Substitutions in a minibinder against NADH-quinone oxidoreductase subunit C

The starting design was a 68-residue minibinder that laid two helices against NADH-quinone oxidoreductase subunit C from an Acidobacteriota bacterium. All structures and changes in binding described here were computed, not measured.

Target sequence: MAETTETNGQAPVSTLPRSSVRYADTSLLRTNFADTIVEIKEALGEITIIAKRDGLLALLMHLRDEPKLRFNYLADIGGVDLGEFAEPRFAVAYQLYSIELNHRLRVKVLIEEGDATVPSACGIWKAANWLEREIYDMFGIHFDNHPDLRRILMPADYEGHPLRKDFPLKGY

Starting binder sequence: MFFNLEGLNEKEKKFQIFQVIKQGISNYYYAQLFYAYYELGDQKKVFKIIKEKKKVLEILEKIEKELE

Modelled complex:
Amino acid sequence: MAETTETNGQAPVSTLPRSSVRYADTSLLRTNFADTIVEIKEALGEITIIAKRDGLLALLMHLRDEPKLRFNYLADIGGVDLGEFAEPRFAVAYQLYSIELNHRLRVKVLIEEGDATVPSACGIWKAANWLEREIYDMFGIHFDNHPDLRRILMPADYEGHPLRKDFPLKGY
Amino acid sequence: MFFNLEGLNEKEKKFQIFQVIKQGISNYYYAQLFYAYYELGDQKKVFKIIKEKKKVLEILEKIEKELE
């Protein structure tokens, strides 16, 4: 008998349990946050929630506090410039991790350049403070109700946002 | 913090490993910027690191799209 116990003939775990190990059940999120969630993508071992700005904080707080979700660790907040002429131009991406439940989740909110604001998550995770200041500094995205929103890497009177796609790299 | 690869097919494993690499590169630039700004007080170096980070992020974005 051929040695097949290494499971070359077996499907990966994605055919036995759901497609991602230890990822949250998203069905209740879609129902409970229907007015906030635009889309939930489950692909490539990742779950990404695309959310509206309205209701974002309630969604994030639920992700932190719900016992089966328990996203107690904000690993990163990233700013994204989708392009000088893109509409929406910006996104803010929250990388969430539950240390206790060993699962990950990304939340992205799309933001128009002409109204580049999003509510601060500082009331949910203290780690948001510096990360939001960096995004403000680098992209010019404002975080409403941030306790001290000011530039953190550039001089206070600096003109421009260095990580925008249209920011000139020459001359610096 | 290492994520769990169990139950992922090969394409999913590559994508998840790429996400870890991407986070590590982001953390590297965070540390470089923090050191240049707060320990050295060297704004020229801060700008140089920001320019490099921007180029690297654009490359990482292209790689990520290829893995999708």
């Amino acid at each position: 008998m051929a040695e097949t116990t290494e499971t070359n003939g077996q499907a990966p775990v994605s055919t036995l349990p759901r497609s991602s190990v230890r990822y949250a059940d998203t069905s209740l999120l879609r129902t409970n946050f229907a007015d906030t969630i635009v889309e939930i993508k489950e692909a490539l071992g990742e779950i990404t929630i695309i959310a509206k700005r309205d209701g974002l904080l309630a969604l994030l707080m639920h992700l932190r506090d719900e016992p089966k979700l328990r996203f107690n660790y904000l690993a990163d907040i990233g700013g994204v410039d989708l392009g000088e002429f893109a509409e929406p131009r910006f996104a803010v991406a929250y990388q969430l991790y539950s240390i206790e439940l060993n699962h990950r989740l990304r939340v992205k909110v799309l933001i128009e350049e002409g109204d580049a604001t999003v509510p601060s998550a500082c009331g949910i995770w203290k780690a948001a403070n510096w990360l939001e200041r960096e995004i403000y500094d680098m992209f010019g995205i404002h975080f409403d109700n941030h306790p001290d929103l000011r530039r953190i890497l550039m001089p206070a009177d600096y003109e421009g946002h260095p990580l925008r796609k249209d920011f000139p790299l020459k001359g610096y | 913090m290492f994520f769990n690869l169990e139950g992922l097919n090969e394409k999913e494993k590559k994508f998840q490993i790429f996400q870890v690499i991407k986070q590590g590169i982001s953390n590297y630039y965070y540390a470089q910027l923090f050191y240049a700004y707060y320990e050295l007080g060297d704004q020229k170096k801060v700008f140089k690191i920001i320019k490099e980070k921007k180029k690297v992020l654009e490359i990482l974005e292209k790689i990520e799209k290829e893995l999708e």

Binder helix 1 ran from target L44 and E46, past D76, to W130 and L153. Helix 2 covered target E134 and M138 and loop residues between L153 and Y172. Each candidate was made from the best design at that point, called the template, and compared with it. Substitutions always refer to the binder.

(1) Against the target, the Q43Y form was predicted to perform far worse than the template. Binder Q43, in helix 2, had hydrogen-bonded to the backbone of target L153 and rested against P155. The candidate could not be placed reliably, so its contacts were unknown, but a bulky ring may have been unable to reproduce the amide's bond. The template was kept.

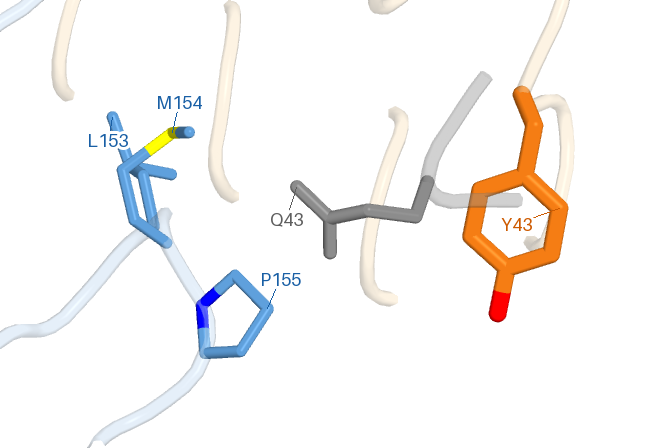
Q43Y laid onto the template's pose, with the old side chain in gray, the new one in orange and target L153, M154 and P155 in blue. Here and below, any dashes link polar atoms that lie close in one sampled model; the discussion ignores those that don't recur across predictions.

(2) Y37K yielded a binder expected to grip the target far more firmly than the template. In helix 1, Y37 had only packed against target L153, whereas K37 also hydrogen-bonded to its backbone. Binder F34 gained packing against target I152 and L153, and binder Y38 bonded to the I152 backbone. Lysine probably suited this loop because its flexible stem can lie along a leucine while its amine reaches a carbonyl. This candidate became the template.

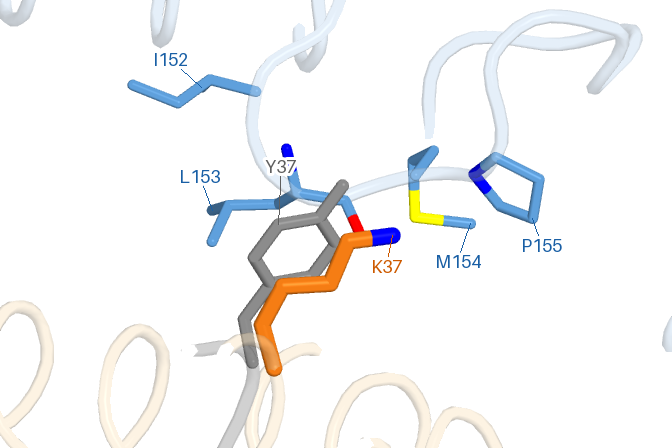
Y37K beside target I152, L153, M154 and P155.

(3) The predicted affinity of N9T+K37Y was severely compromised. Binder loop residue 9, previously without a steady partner, now touched target R18. The restored Y37 lay against target I152 and L153 without the backbone bond, and binder F34 lost contact with L153. Given candidate 2, the reversion was the likelier cause, although N9T was not tested alone. Neither was retained.

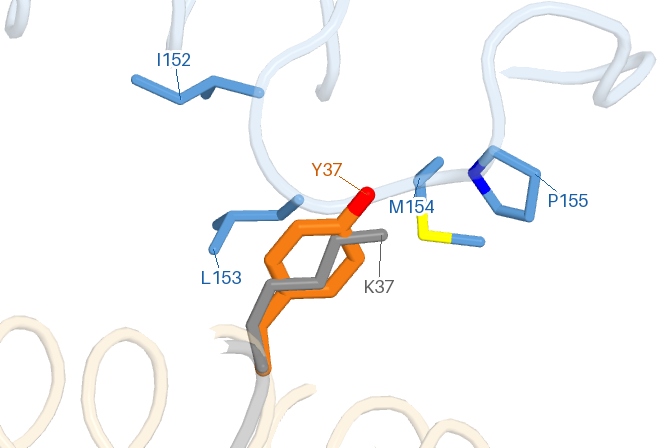
K37Y beside target I152, L153, M154 and P155.

(4) The F2Y+K37E variant was expected to show weaker binding than the template. The binder adopted a different pose, with its loop residue 2 moving from target Y97 to E100. Binder E37 left target L153, hydrogen-bonded to W130 and formed salt bridges with R133 and R150, close to the like-charged D148. Glutamate cannot donate a hydrogen bond to a carbonyl, which may have encouraged the move, but the two effects were not separated. The template stood.

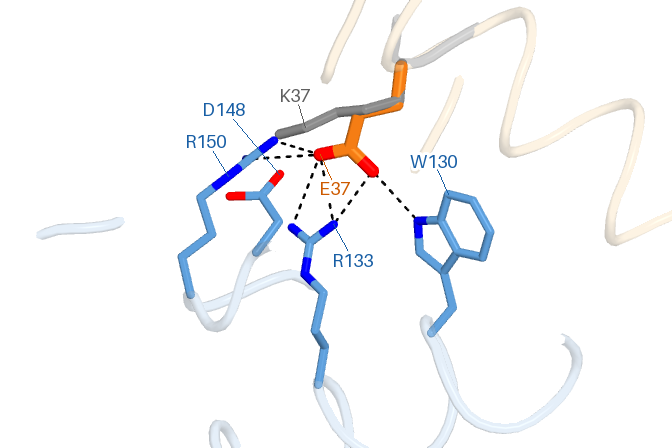
K37E with target W130, R133, D148 and R150, the old binder laid onto the new pose.

(5) Against the target, F15Y made for an essentially unchanged binder in the prediction. The helix 1 ring stayed on target L44 and added contact with E46, while binder F47 picked up target Y172. The site apparently accepted either aromatic ring, and F15 was kept.

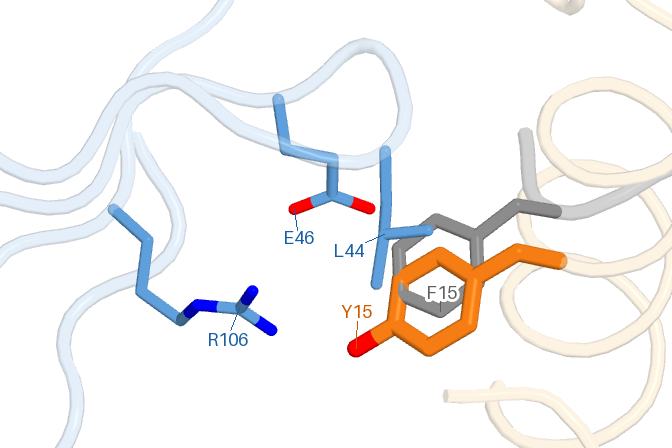
F15Y beside target L44, E46 and R106.

(6) The Q23L+K37S form was computed to perform far worse than the template. In helix 1, L23 lay against target D76 as Q23 had. S37 still bonded to the backbone of target L153 but no longer packed against it, and binder F34 lost both target I152 and L153. This suggested that the hydrogen bond was insufficient without lysine's long stem, though Q23L may have contributed. Both were discarded.

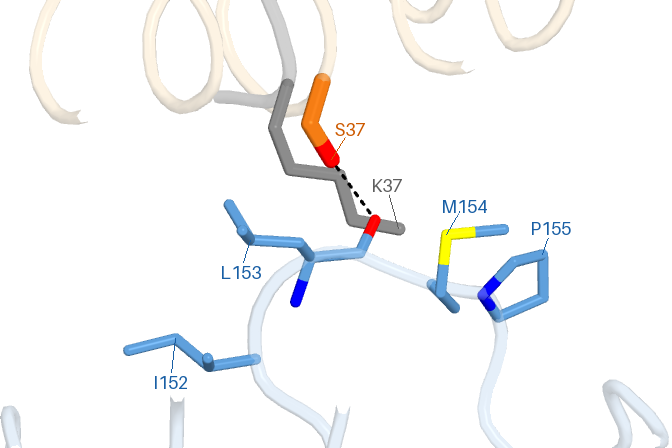
K37S beside target I152, L153, M154 and P155.

(7) K37W yielded a binder predicted to hold the target far less firmly than the template. Lysine's bond and packing at target L153 gave way to glancing contact with I152 and L153, and the pose shifted. The rigid indole probably could not follow the loop as a slender chain had. K37 was kept.

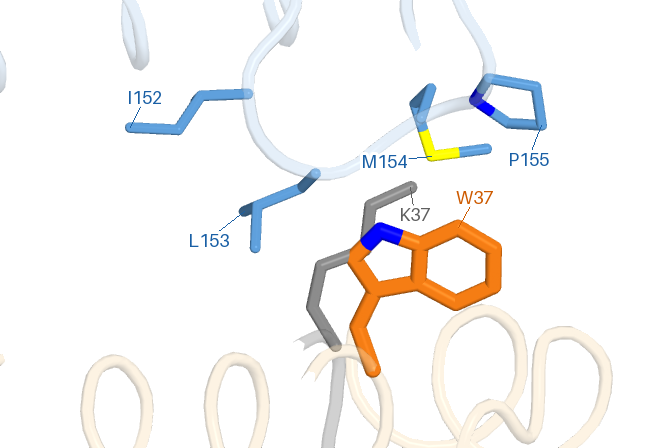
K37W beside target I152, L153, M154 and P155.

(8) The modelled affinity of F15K was greatly reduced. Binder F15 had rested on target L44, but K15 found no stable partner. The pose shifted, and binder Q16 lost its bond to target L44, binder E68 its packing there, and binder F47 its contact with target Y158. Together with candidate 5, this implied that an aromatic ring helped seat this end of helix 1. The substitution was dropped.

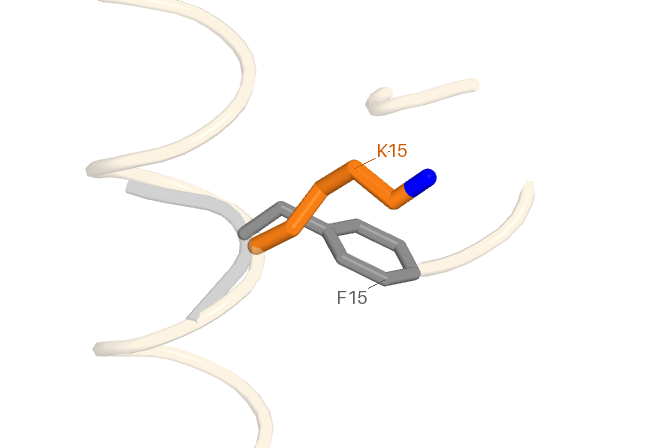
F15K, with the old binder laid onto the new pose and no target residue near enough to be drawn.

(9) The M1L+F47I variant was expected to bind far more weakly than the template. Binder M1, at the chain's start, had only grazed target Y73, whereas F47 in helix 2 had packed against target M154 and Y158. No dependable pose emerged for the candidate. Removal of the ring from that hydrophobic patch was the more plausible cause, but it was not isolated. Neither substitution was carried forward.

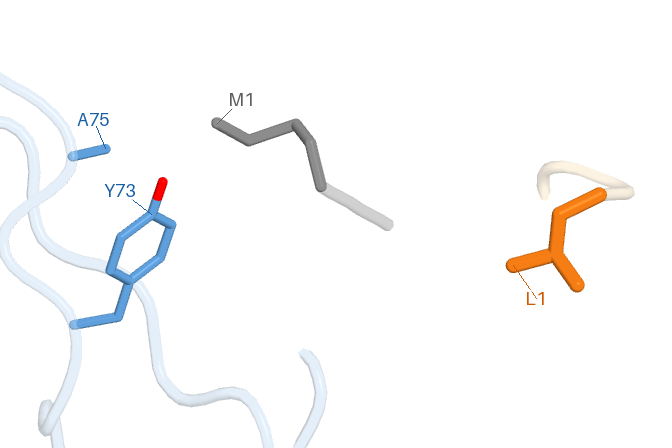
M1L laid onto the template's pose, with target Y73 and A75.

(10) Against the target, Y30R+I50L made for a better predicted binder. In helix 1, Y30 had only brushed target W130 and E134, while R30 formed salt bridges with target D76 and E134. In helix 2, L50 kept isoleucine's contact with target M138 and added P162. Binder Q23 also gained a hydrogen bond to target D76, and binder F47 reached target Y172. Pairing with two carboxylates and closer hydrophobic packing could each have helped. The double substitution became the template.

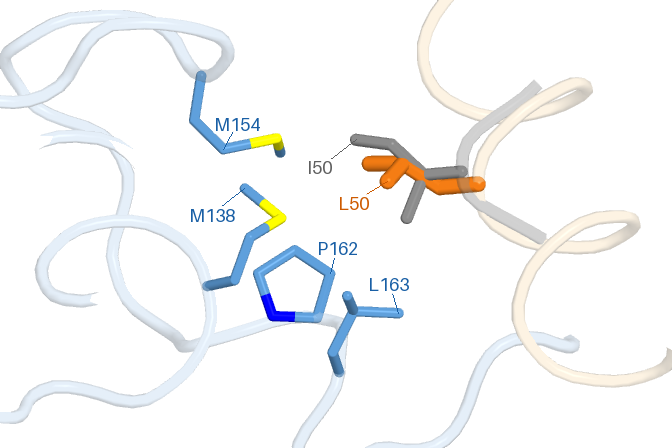
I50L among target M138, M154, P162 and L163.

(11) The computed affinity of Q19V+R30L was compromised. In helix 1, V19 retained little of glutamine's packing against target E46, and L30 lost both salt bridges, scarcely reaching target E134. Binder Q23 also disengaged from target D76. The result was consistent with a preference for positive charge over this acidic patch, although Q19V could have shared the cost. The template was unchanged.

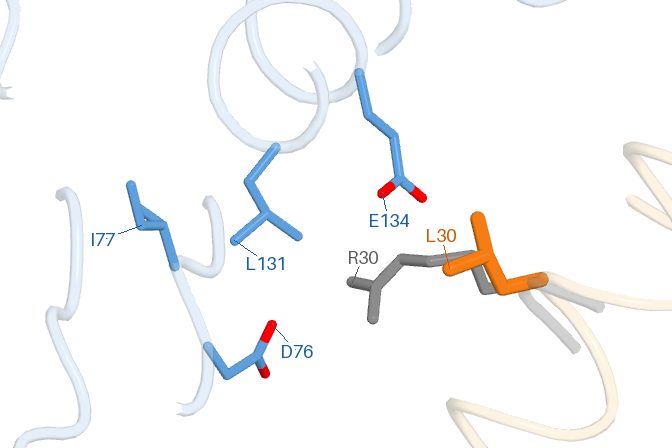
R30L with target D76, I77, L131 and E134.

(12) The K37G+K53Y variant was predicted to show far weaker binding than the template. G37 lost the bond and nearly all contact with target L153, and binder Y38 lost its bond to target I152. In helix 2, K53 had paired with target E134 and packed against L163, which the uncharged Y53 merely skimmed. Either loss could have mattered, and neither substitution was kept.

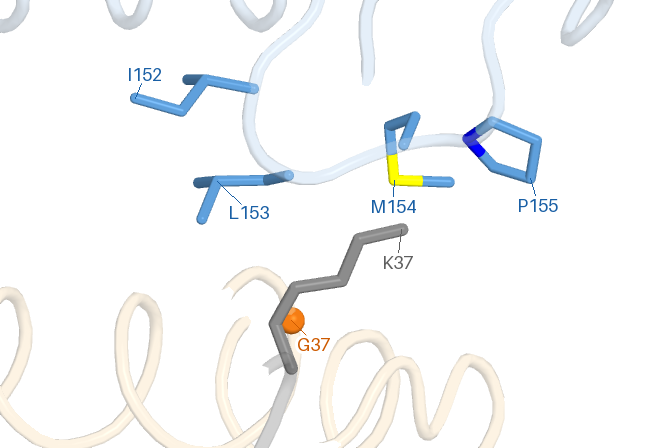
K37G beside target I152, L153, M154 and P155.

(13) The E6S form performed on a par with the template in the prediction. Binder loop residue E6 had made only marginal contact with target S20, and S6 had no consistent partner, so little was apparently at stake. E6 was retained.

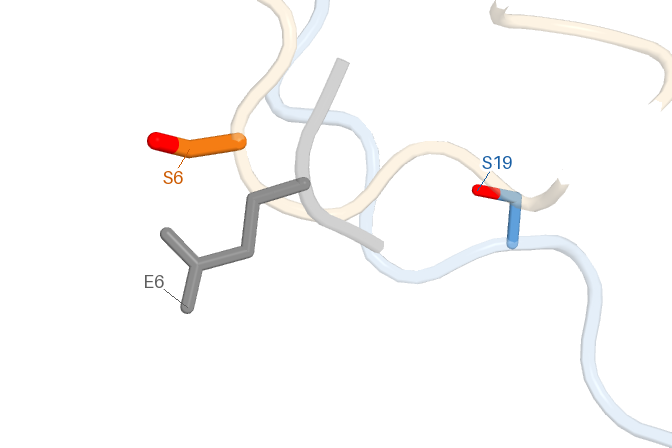
E6S near target S19.

(14) F3E yielded a binder expected to grip the target about as firmly as the template. Binder loop residue F3 had grazed target R104, while E3 packed against target R104 and Y97 and hydrogen-bonded to the latter. The contacts did not explain why these additions brought no gain. The substitution was not adopted.

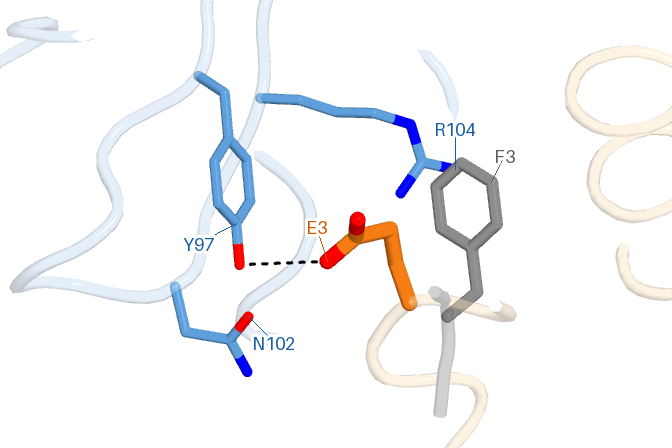
F3E with target Y97, N102 and R104.

(15) The predicted affinity of Q23F was essentially unaltered. Binder F23 kept the packing against target D76 but lost the hydrogen bond, while the backbone of binder F2 gained a bond to target R104. The lost bond may have been dispensable, or offset by the new one. Q23 stayed.

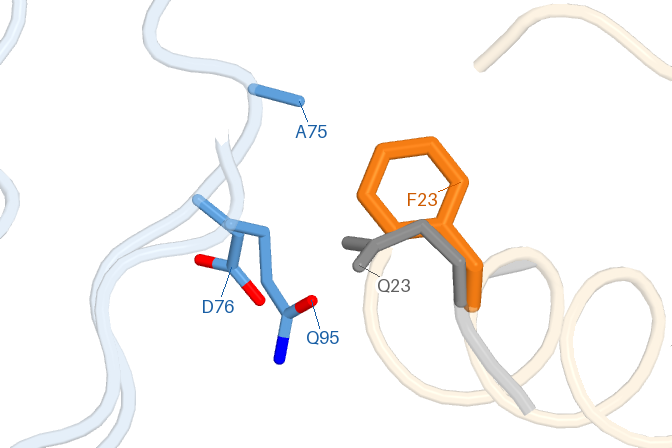
Q23F beside target A75, D76 and Q95.

(16) The Q16V variant was expected to bind on a par with the template. In helix 1, Q16 had bonded to the backbone of target L44 and G45, whereas V16 kept only the packing against G45. Binder K54 also lost contact with target L169. The hydrogen bonds may have offered little advantage over bonds to water. The template was kept.

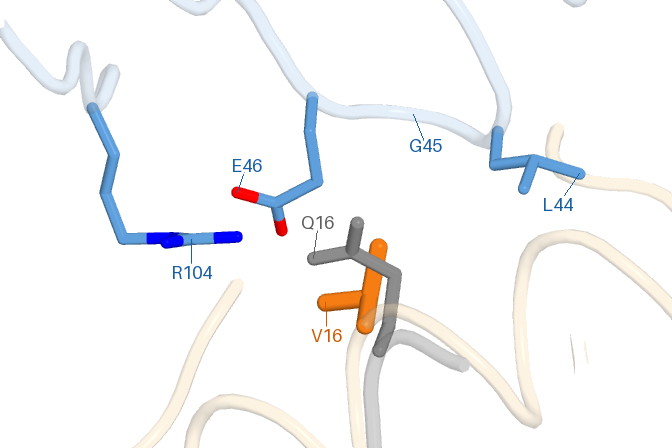
Q16V with target L44, G45, E46 and R104.

(17) Against the target, K51L made for a binder of about the same predicted strength. In helix 2, K51 had lain against target L169, which L51 hardly reached. Binder K54 lost its bond to the backbone of target F167, and binder E61 its salt bridge with target K165. The contacts did not reveal why these losses were tolerated. K51 was retained.

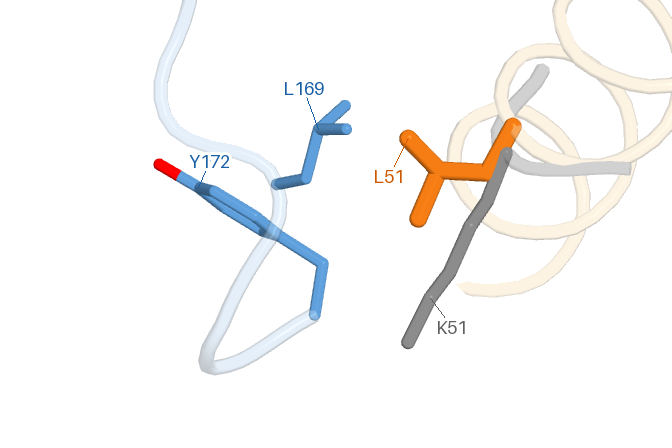
K51L beside target L169 and Y172.

The best design overall was candidate 10, which carried Y30R+Y37K+I50L relative to the start. Its interface was modelled with confidence, and its predicted binding was far better than that of the starting design.

Final binder sequence: MFFNLEGLNEKEKKFQIFQVIKQGISNYYRAQLFYAKYELGDQKKVFKILKEKKKVLEILEKIEKELE

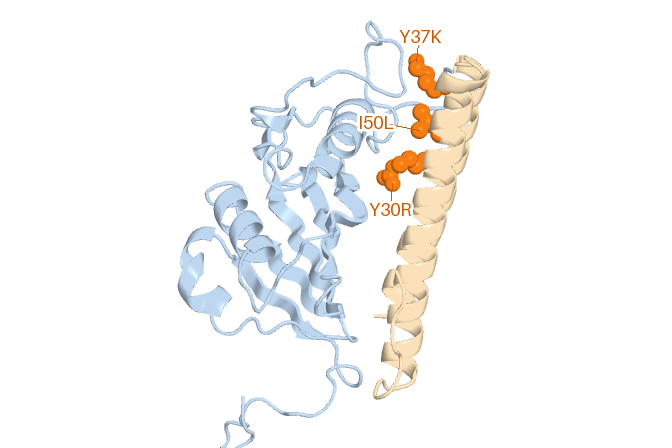
The final complex, with the target in pale blue, the binder in pale orange and the side chains introduced by Y30R+Y37K+I50L as orange spheres.

The predictions most clearly favored lysine at binder position 37, where it both packed against target L153 and bonded to its backbone, with binder F34 and Y38 engaging the same loop. They also favored glutamine over tyrosine at 43, again for the L153 backbone, and phenylalanine or tyrosine at 15 over target L44. On evidence from paired substitutions only, they favored arginine at 30 between target D76 and E134, leucine at 50 against target M138 and P162, phenylalanine at 47 on target M154 and Y158, and lysine at 53 near target E134. Binder positions 3, 6, 16, 23 and 51 each tolerated the replacement tested alone. The changes to avoid, by these predictions, were lysine at 15, an aromatic ring at 37 or 43 and, less certainly, a short or acidic residue at 37 or loss of positive charge facing target D76 and E134.